# Side-chain swaps in a minibinder against a histidine phosphatase family protein

The target is a histidine phosphatase family protein from Candidatus Uhrbacteria, or possibly one domain of it.

Target sequence: MKFHLVLSRHTQTHWNAQCRYSGQADVPLDDTGILQADDLGEKLSSHSLLFIYSSDLIRAVSTAQAIAKKQKLRIQVRTDMRLREVHAGEITGLTKTDADLRFPAPHFSTHHTEFDFRSIGGESALQVRGRLHDFFHDLASTHHDLVMTGPHILLMGHGSAFRHFLTHHGHVWNLPQGGFQIVTLDFPLRKEL

Starting binder sequence: SVKEDMRSAIRYIRKNRKSLSKAELRLYLMLLRSRLKEYRSQGGDGDEAASVQAFIDAAEAEL

Backbone model:
Amino acid sequence: MKFHLVLSRHTQTHWNAQCRYSGQADVPLDDTGILQADDLGEKLSSHSLLFIYSSDLIRAVSTAQAIAKKQKLRIQVRTDMRLREVHAGEITGLTKTDADLRFPAPHFSTHHTEFDFRSIGGESALQVRGRLHDFFHDLASTHHDLVMTGPHILLMGHGSAFRHFLTHHGHVWNLPQGGFQIVTLDFPLRKEL
Amino acid sequence: SVKEDMRSAIRYIRKNRKSLSKAELRLYLMLLRSRLKEYRSQGGDGDEAASVQAFIDAAEAEL
Repeated sequence: MKFHLVLSRHTQTHWNAQCRYSGQADVPLDDTGILQADDLGEKLSSHSLLFIYSSDLIRAVSTAQAIAKKQKLRIQVRTDMRLREVHAGEITGLTKTDADLRFPAPHFSTHHTEFDFRSIGGESALQVRGRLHDFFHDLASTHHDLVMTGPHILLMGHGSAFRHFLTHHGHVWNLPQGGFQIVTLDFPLRKEL
Repeated sequence: SVKEDMRSAIRYIRKNRKSLSKAELRLYLMLLRSRLKEYRSQGGDGDEAASVQAFIDAAEAEL
């Protein structure tokens, strides 16, 4: 069973501009990010979105609301914590340079295939896959009648979580910050690997 | 609210009926059916649900 989805990433925050790891800190969009969110909403206004789901972190919500504002129909942004960024524990708020110095082990990088932040208060790659798997299965159950109709559902999320999930399930990663990628997920999804 | 979202969608469809394609109308009725299902599951008002259902049925008869 195939679902066509629009995956999108929130726009710029101050921490993004400073090259700091955001994790699950509730960092808002900066002024540039607000303008980028309006532009993203214009780009997506030609898509007939029916449902918008977002991470509950404010940078994602704000970006999703800018998209919803440009749609022809009134669309409520529905938040779900399972769409959050990877919880990076003590790396949160550090620059890349400082994080590499303090936490040099390869599994403390979200680019590592099996990253694991549990020893410093965060989550593992398995935990990220688990919550996204559960979210996508609930989404498919809720919207069964949208199967095969083209992308009418937008998911606003975060770079590291979406990259890990998509690449784990064999999808090409083409999703820039403040952009979108149309993906087709084939259900049921594999739970592990 | 789901009730306000349903009313807003109906108002939009009525206002733009002449300019909507069959594909667009079909798409917006799919949204309305999904919101009506949600409204009923939350214990929504029976008269409101019936009114929305009647709108959907009438619009689908034109497809």

All structures and binding effects described here are predicted by computation, and none has been measured in a laboratory.

## The second helix, facing target Arg78 and Asp145

The first step changes binder Arg35 to Val and Glu38 to Lys, and the design ranks worse. In the starting design, both residues lie on the second helix near target Arg78, where Glu38 forms a salt bridge and Arg35 brings an unfavorable like charge. The variant cannot be placed on the target with confidence, so its contacts are unknown. Turning an attraction into a repulsion at position 38 is a plausible cause, although the swaps are not tested separately. The starting design remains the template, the best design so far and the basis for the next swap.

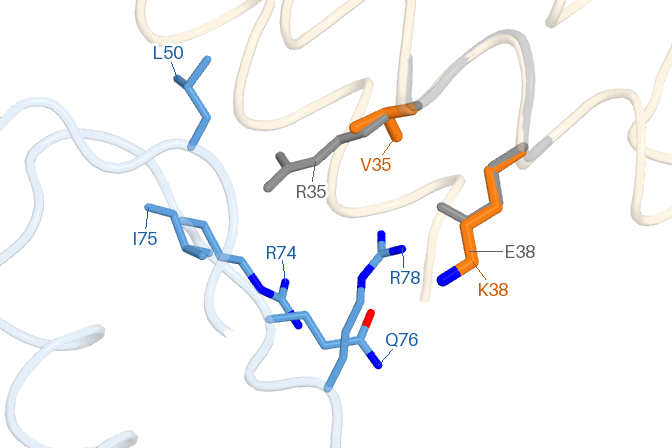
Arg35 to Val and Glu38 to Lys, laid onto the earlier pose near target Arg74, Gln76 and Arg78, with old side chains gray, new ones orange and target residues blue. Here and below, any dashes link polar atoms that lie close in one sampled model; the text follows the consensus of the predictions, so the two can differ.

The next step combines Met30 to Ile, Ser34 to Thr and Lys37 to Arg on the same helix, and predicted affinity rises. Ile30 keeps the contact with target Leu146 and adds Asp145, while Thr34 rests against target Phe51 as the serine did. Lys37 had no lasting partner, but Arg37 forms a salt bridge with target Asp145, hydrogen-bonds to the backbone of Thr142 and lies against His144. Arginine's broad guanidinium group suits such a combination of partners, though no single swap can take the credit. On the first helix, Glu4 and Asp5 lose their salt bridges to target Arg74, and Asp5 meets Gln76. All three swaps enter the template.

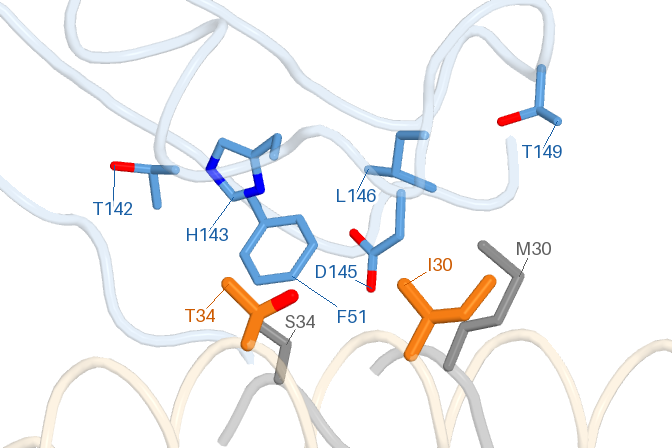
Met30 to Ile and Ser34 to Thr, with target Phe51, Asp145 and Leu146 among the residues drawn.

With binder Arg33 to Tyr, the modelled interface deteriorates sharply. The arginine only grazes target Asp145, and the tyrosine finds no consistent partner. A positive charge near that aspartate may matter more than so faint a contact suggests, or the ring may sit badly on the binder itself. The salt bridges from Glu4 and Asp5 to target Arg74 return without making up the loss, and Arg33 stays.

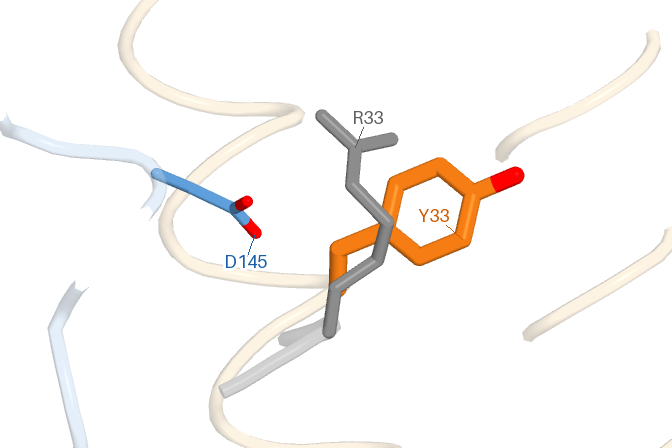
Arg33 to Tyr beside target Asp145.

## The surface around target Leu73

Changing Ala9 to Phe on the binder's first helix makes the modelled interaction much weaker. The alanine just reaches target Leu73, whereas the phenylalanine variant has no reliable placement on the target. The likely reading is that a large ring does not fit here and disturbs either the binder's helices or their approach to the target loop.

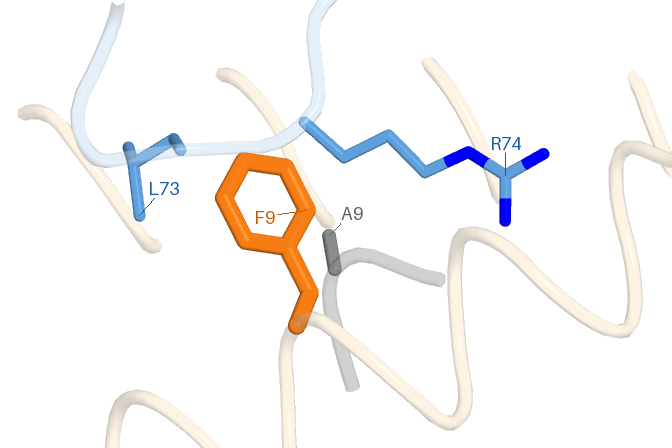
Ala9 to Phe near target Leu73 and Arg74.

A smaller swap at the same position, Ala9 to Val, leaves predicted affinity essentially unchanged. Valine does not maintain even the light contact with target Leu73. Position 9 thus appears to tolerate a little extra volume without profiting from it, and the template keeps its alanine.

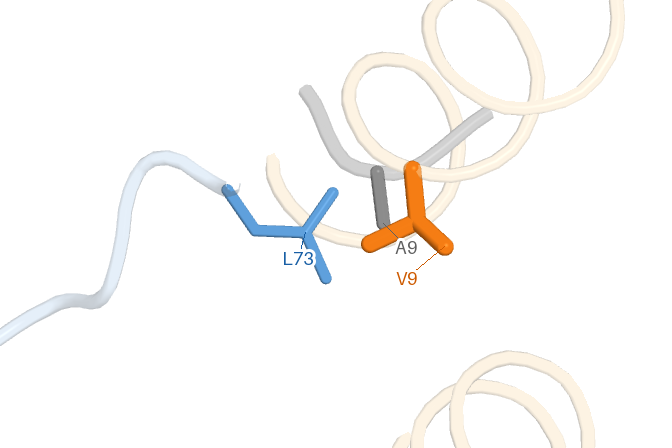
Ala9 to Val near target Leu73.

After Tyr28 to Phe on the second helix, the binder is predicted to bind more weakly. Both rings lie against target Leu50 and Leu73, and Asp5 even regains its salt bridge to target Arg74, so the contacts do not explain the loss. The tyrosine hydroxyl seems to be worth keeping, perhaps because it suits a partly exposed edge, and the swap is dropped.

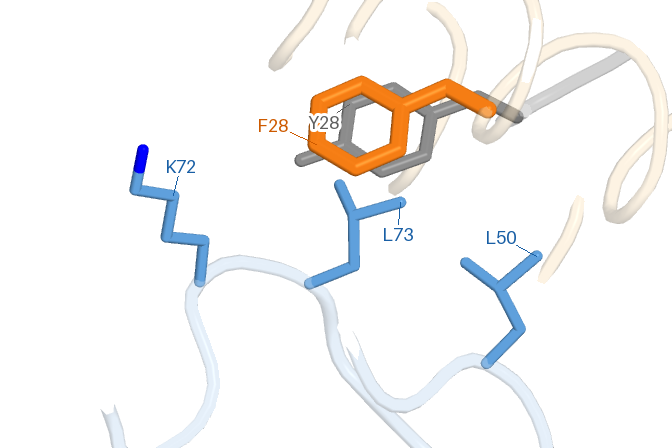
Tyr28 to Phe beside target Leu50, Lys72 and Leu73.

## The middle of the second helix

The design also ranks worse with binder Ile30 to Leu. The two isomers touch the same target residues, Asp145 and Leu146, and the Asp5 salt bridge to target Arg74 again reappears. Since the side chains match in size and are both hydrophobic, the difference probably lies in shape, with isoleucine's branch near the backbone fitting this spot more closely. Ile30 is retained.

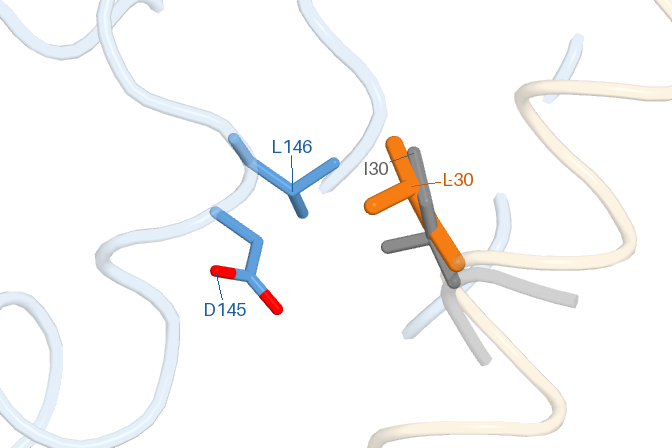
Ile30 to Leu against target Asp145 and Leu146.

One residue along, Leu31 to His strengthens the modelled interaction. The leucine lay against target Leu50 and Phe51. Histidine preserves both contacts, extends to target Leu73 and hydrogen-bonds to the backbone of Leu50. A compact polar ring plausibly suits this patch because it can cover hydrophobic side chains while satisfying a backbone group among them. His31 joins the template.

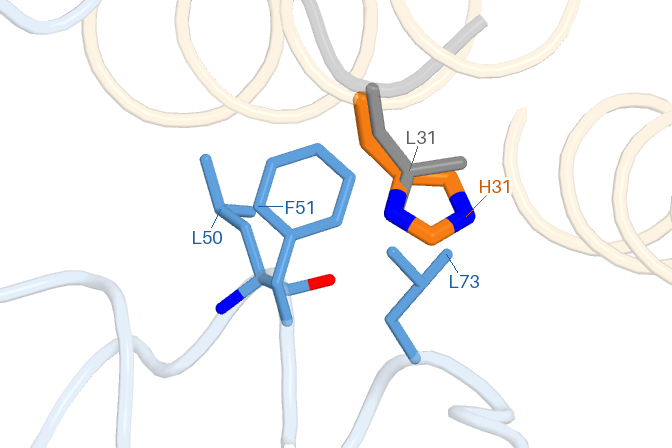
Leu31 to His among target Leu50, Phe51 and Leu73.

When binder Arg35 is changed to Leu, predicted affinity rises again. The arginine rested on target Phe51 but held its charge close to target Arg78. Leucine only brushes those two residues, so relief of repulsion is a likelier explanation than better packing. This also strengthens the suspicion that Lys38 was the liability in the first step, although valine and leucine need not behave alike.

Other contacts shift as well. Binder Glu4 regains its salt bridge to target Arg74 and Ile30 touches Asp145, while Glu24 loses a salt bridge to target Lys72, Asp5 leaves Gln76 and Arg37 leaves His144. Leu35 is carried forward.

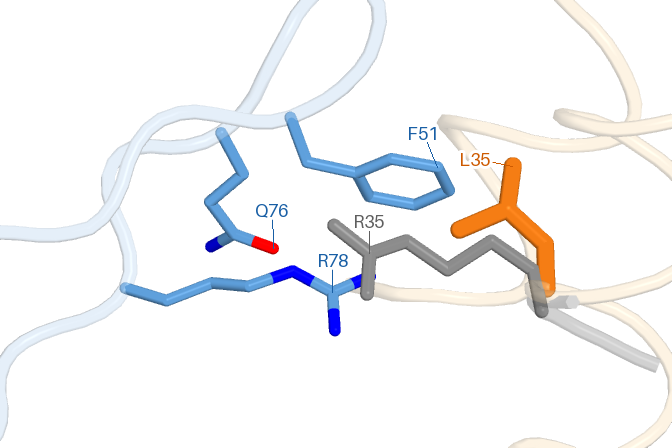
Arg35 to Leu near target Phe51, Gln76 and Arg78.

## The first helix and the periphery

With Ser8 to Asn, the binder is predicted to bind more tightly. Either side chain lies against target Arg74, and the visible gains come around target Gln76, which now hydrogen-bonds to binder Glu4 and the backbone of Ser1, and also touches Asp5. The larger amide may settle the start of the first helix against this loop. Although Ile30 loses its contact with target Asp145, the variant becomes the template.

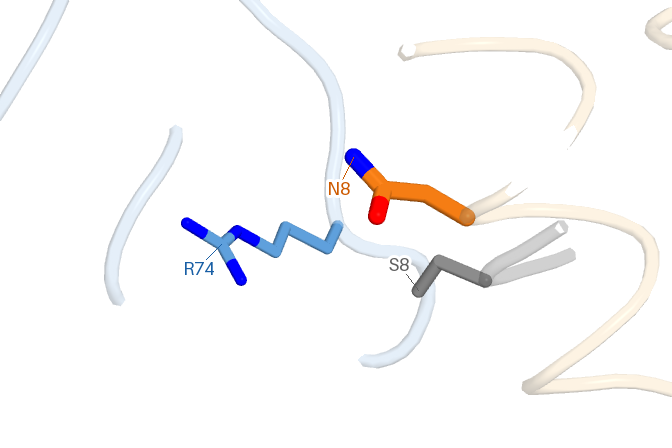
Ser8 to Asn against target Arg74.

Binder Lys3 to Ala ranks about level with the template. Neither residue has a lasting contact with the target, which fits a position that contributes little to the interface. A hydrogen bond appears between Asp5 and the backbone of target Gln76 without a clear benefit, and the swap is not kept.

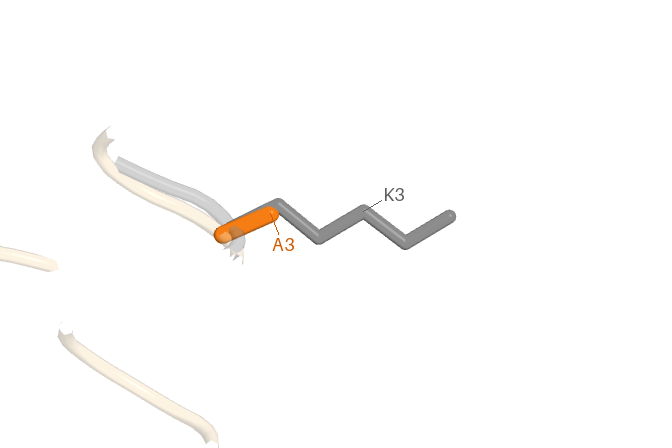
Lys3 to Ala, with no target residue close enough to be drawn.

The modelled interaction likewise holds steady with Glu4 to Gln. The glutamate hydrogen-bonds to target Gln76, whereas the glutamine has no regular partner. That bond therefore seems dispensable, as exposed polar contacts competing with water often are. The template retains Glu4.

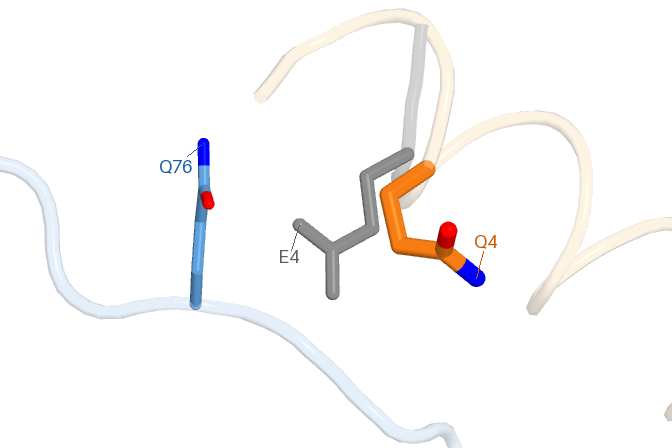
Glu4 to Gln near target Gln76.

The following step pairs Ser41 to Ala on the second helix with Ala59 to Leu on the third, and the modelled interface improves. Neither position holds a contact with the target before or after, so the effect is presumably indirect. Alanine favors a helix more than serine does, and leucine could add packing within the binder, but their contributions cannot be separated. At the interface, Asp5 gains a hydrogen bond to the backbone of target Gln76, and Ile30 recovers its contact with Asp145. Both swaps are kept.

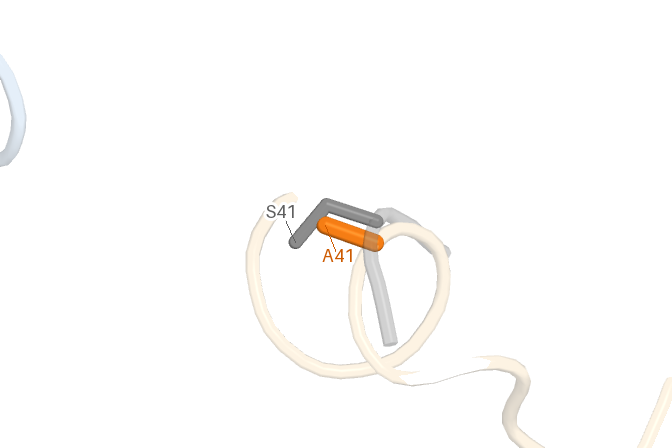
Ser41 to Ala, with no target residue near enough to be shown.

## The contacts at target Leu50 and Leu146

Predicted affinity falls steeply with binder His31 to Trp. Tryptophan makes the same hydrogen bond to the backbone of target Leu50 and touches the same Leu50, Phe51 and Leu73, so the local contacts alone do not account for the result. Farther away, Asp5 loses its bond to the backbone of target Gln76, and binder Arg11 comes close to the like charge of target Arg74. These changes suggest that the double ring is too bulky and shifts the first helix. His31 stays.

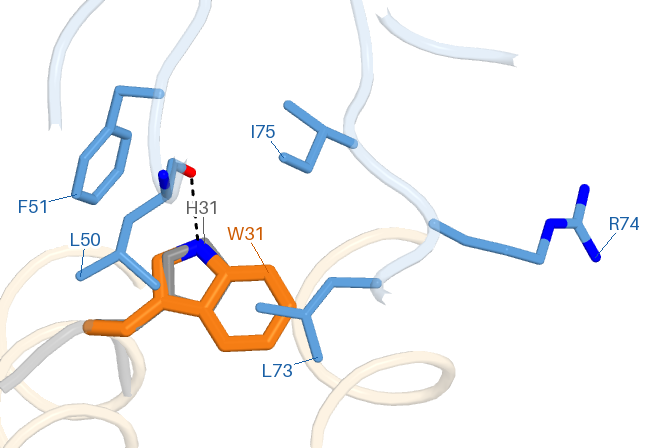
His31 to Trp, with target Leu50, Phe51, Leu73, Arg74 and Ile75.

Binder Ile30 to Arg weakens the modelled interaction. Isoleucine sits against target Asp145 and Leu146, while arginine makes only glancing contact with Asp145 and Thr149. Despite the nearby negative charge, no salt bridge forms, and the hydrophobic contact with Leu146 is lost. As with leucine, the result points to a need for a closely fitting nonpolar shape, and the template is unchanged.

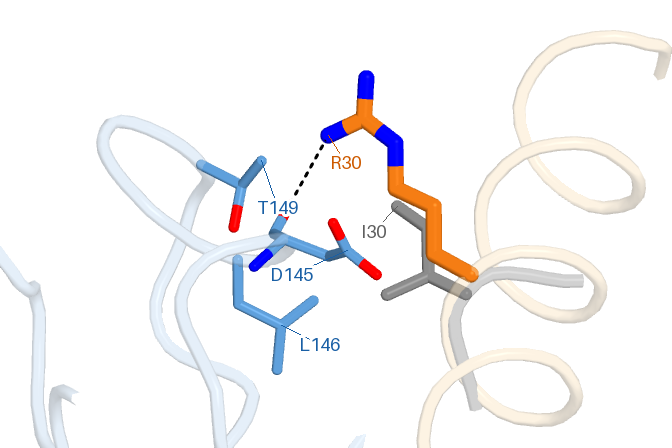
Ile30 to Arg near target Asp145, Leu146 and Thr149.

## What the target wants from a binder

The best design carries Ser8 to Asn, Met30 to Ile, Leu31 to His, Ser34 to Thr, Arg35 to Leu, Lys37 to Arg, Ser41 to Ala and Ala59 to Leu. It ranks far better than the starting design, and its interface is predicted with confidence.

Final binder sequence: SVKEDMRNAIRYIRKNRKSLSKAELRLYLIHLRTLLREYRAQGGDGDEAASVQAFIDALEAEL

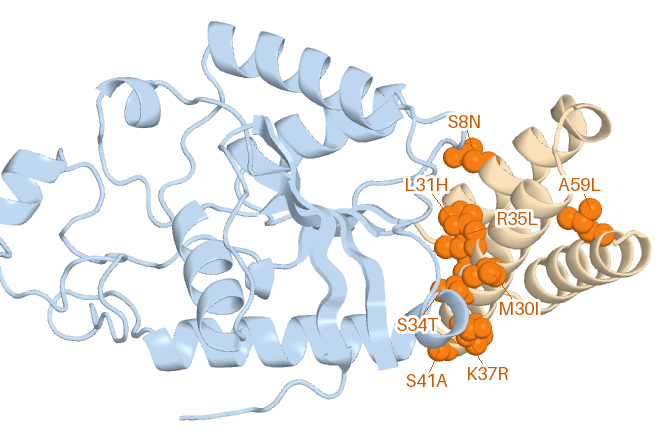
The whole final complex, with the target pale blue, the binder pale orange and the side chains that differ from the start as orange spheres.

The predictions favor a second helix that covers target Leu50, Phe51, Leu73 and Leu146 with well-fitted side chains. This means tyrosine at binder position 28, isoleucine at 30, and a compact histidine at 31 that also bonds to the target backbone. Thr34 and an uncharged Leu35 lie against target Phe51. Beside this patch, the favored design pairs opposite charges, binder Arg37 with target Asp145 and binder Glu38 with target Arg78, and keeps Arg33 near Asp145.

On the first helix, the predictions favor asparagine at position 8 against target Arg74 and a small residue at 9. Binder Asp5 bonds to the backbone of target Gln76, Tyr12 lies on Lys72 and Leu73, and Leu27 of the second helix meets His152, though none of these three is tested by a swap. Positions 3 and 4 tolerate the changes tried, and Ala41 with Leu59 appears to help from outside the interface.

The predictions disfavor bulky rings at binder positions 9 and 31, tyrosine at 33, loss of the hydroxyl at 28, and leucine or arginine at 30. Positive charge facing target Arg78 also appears best avoided.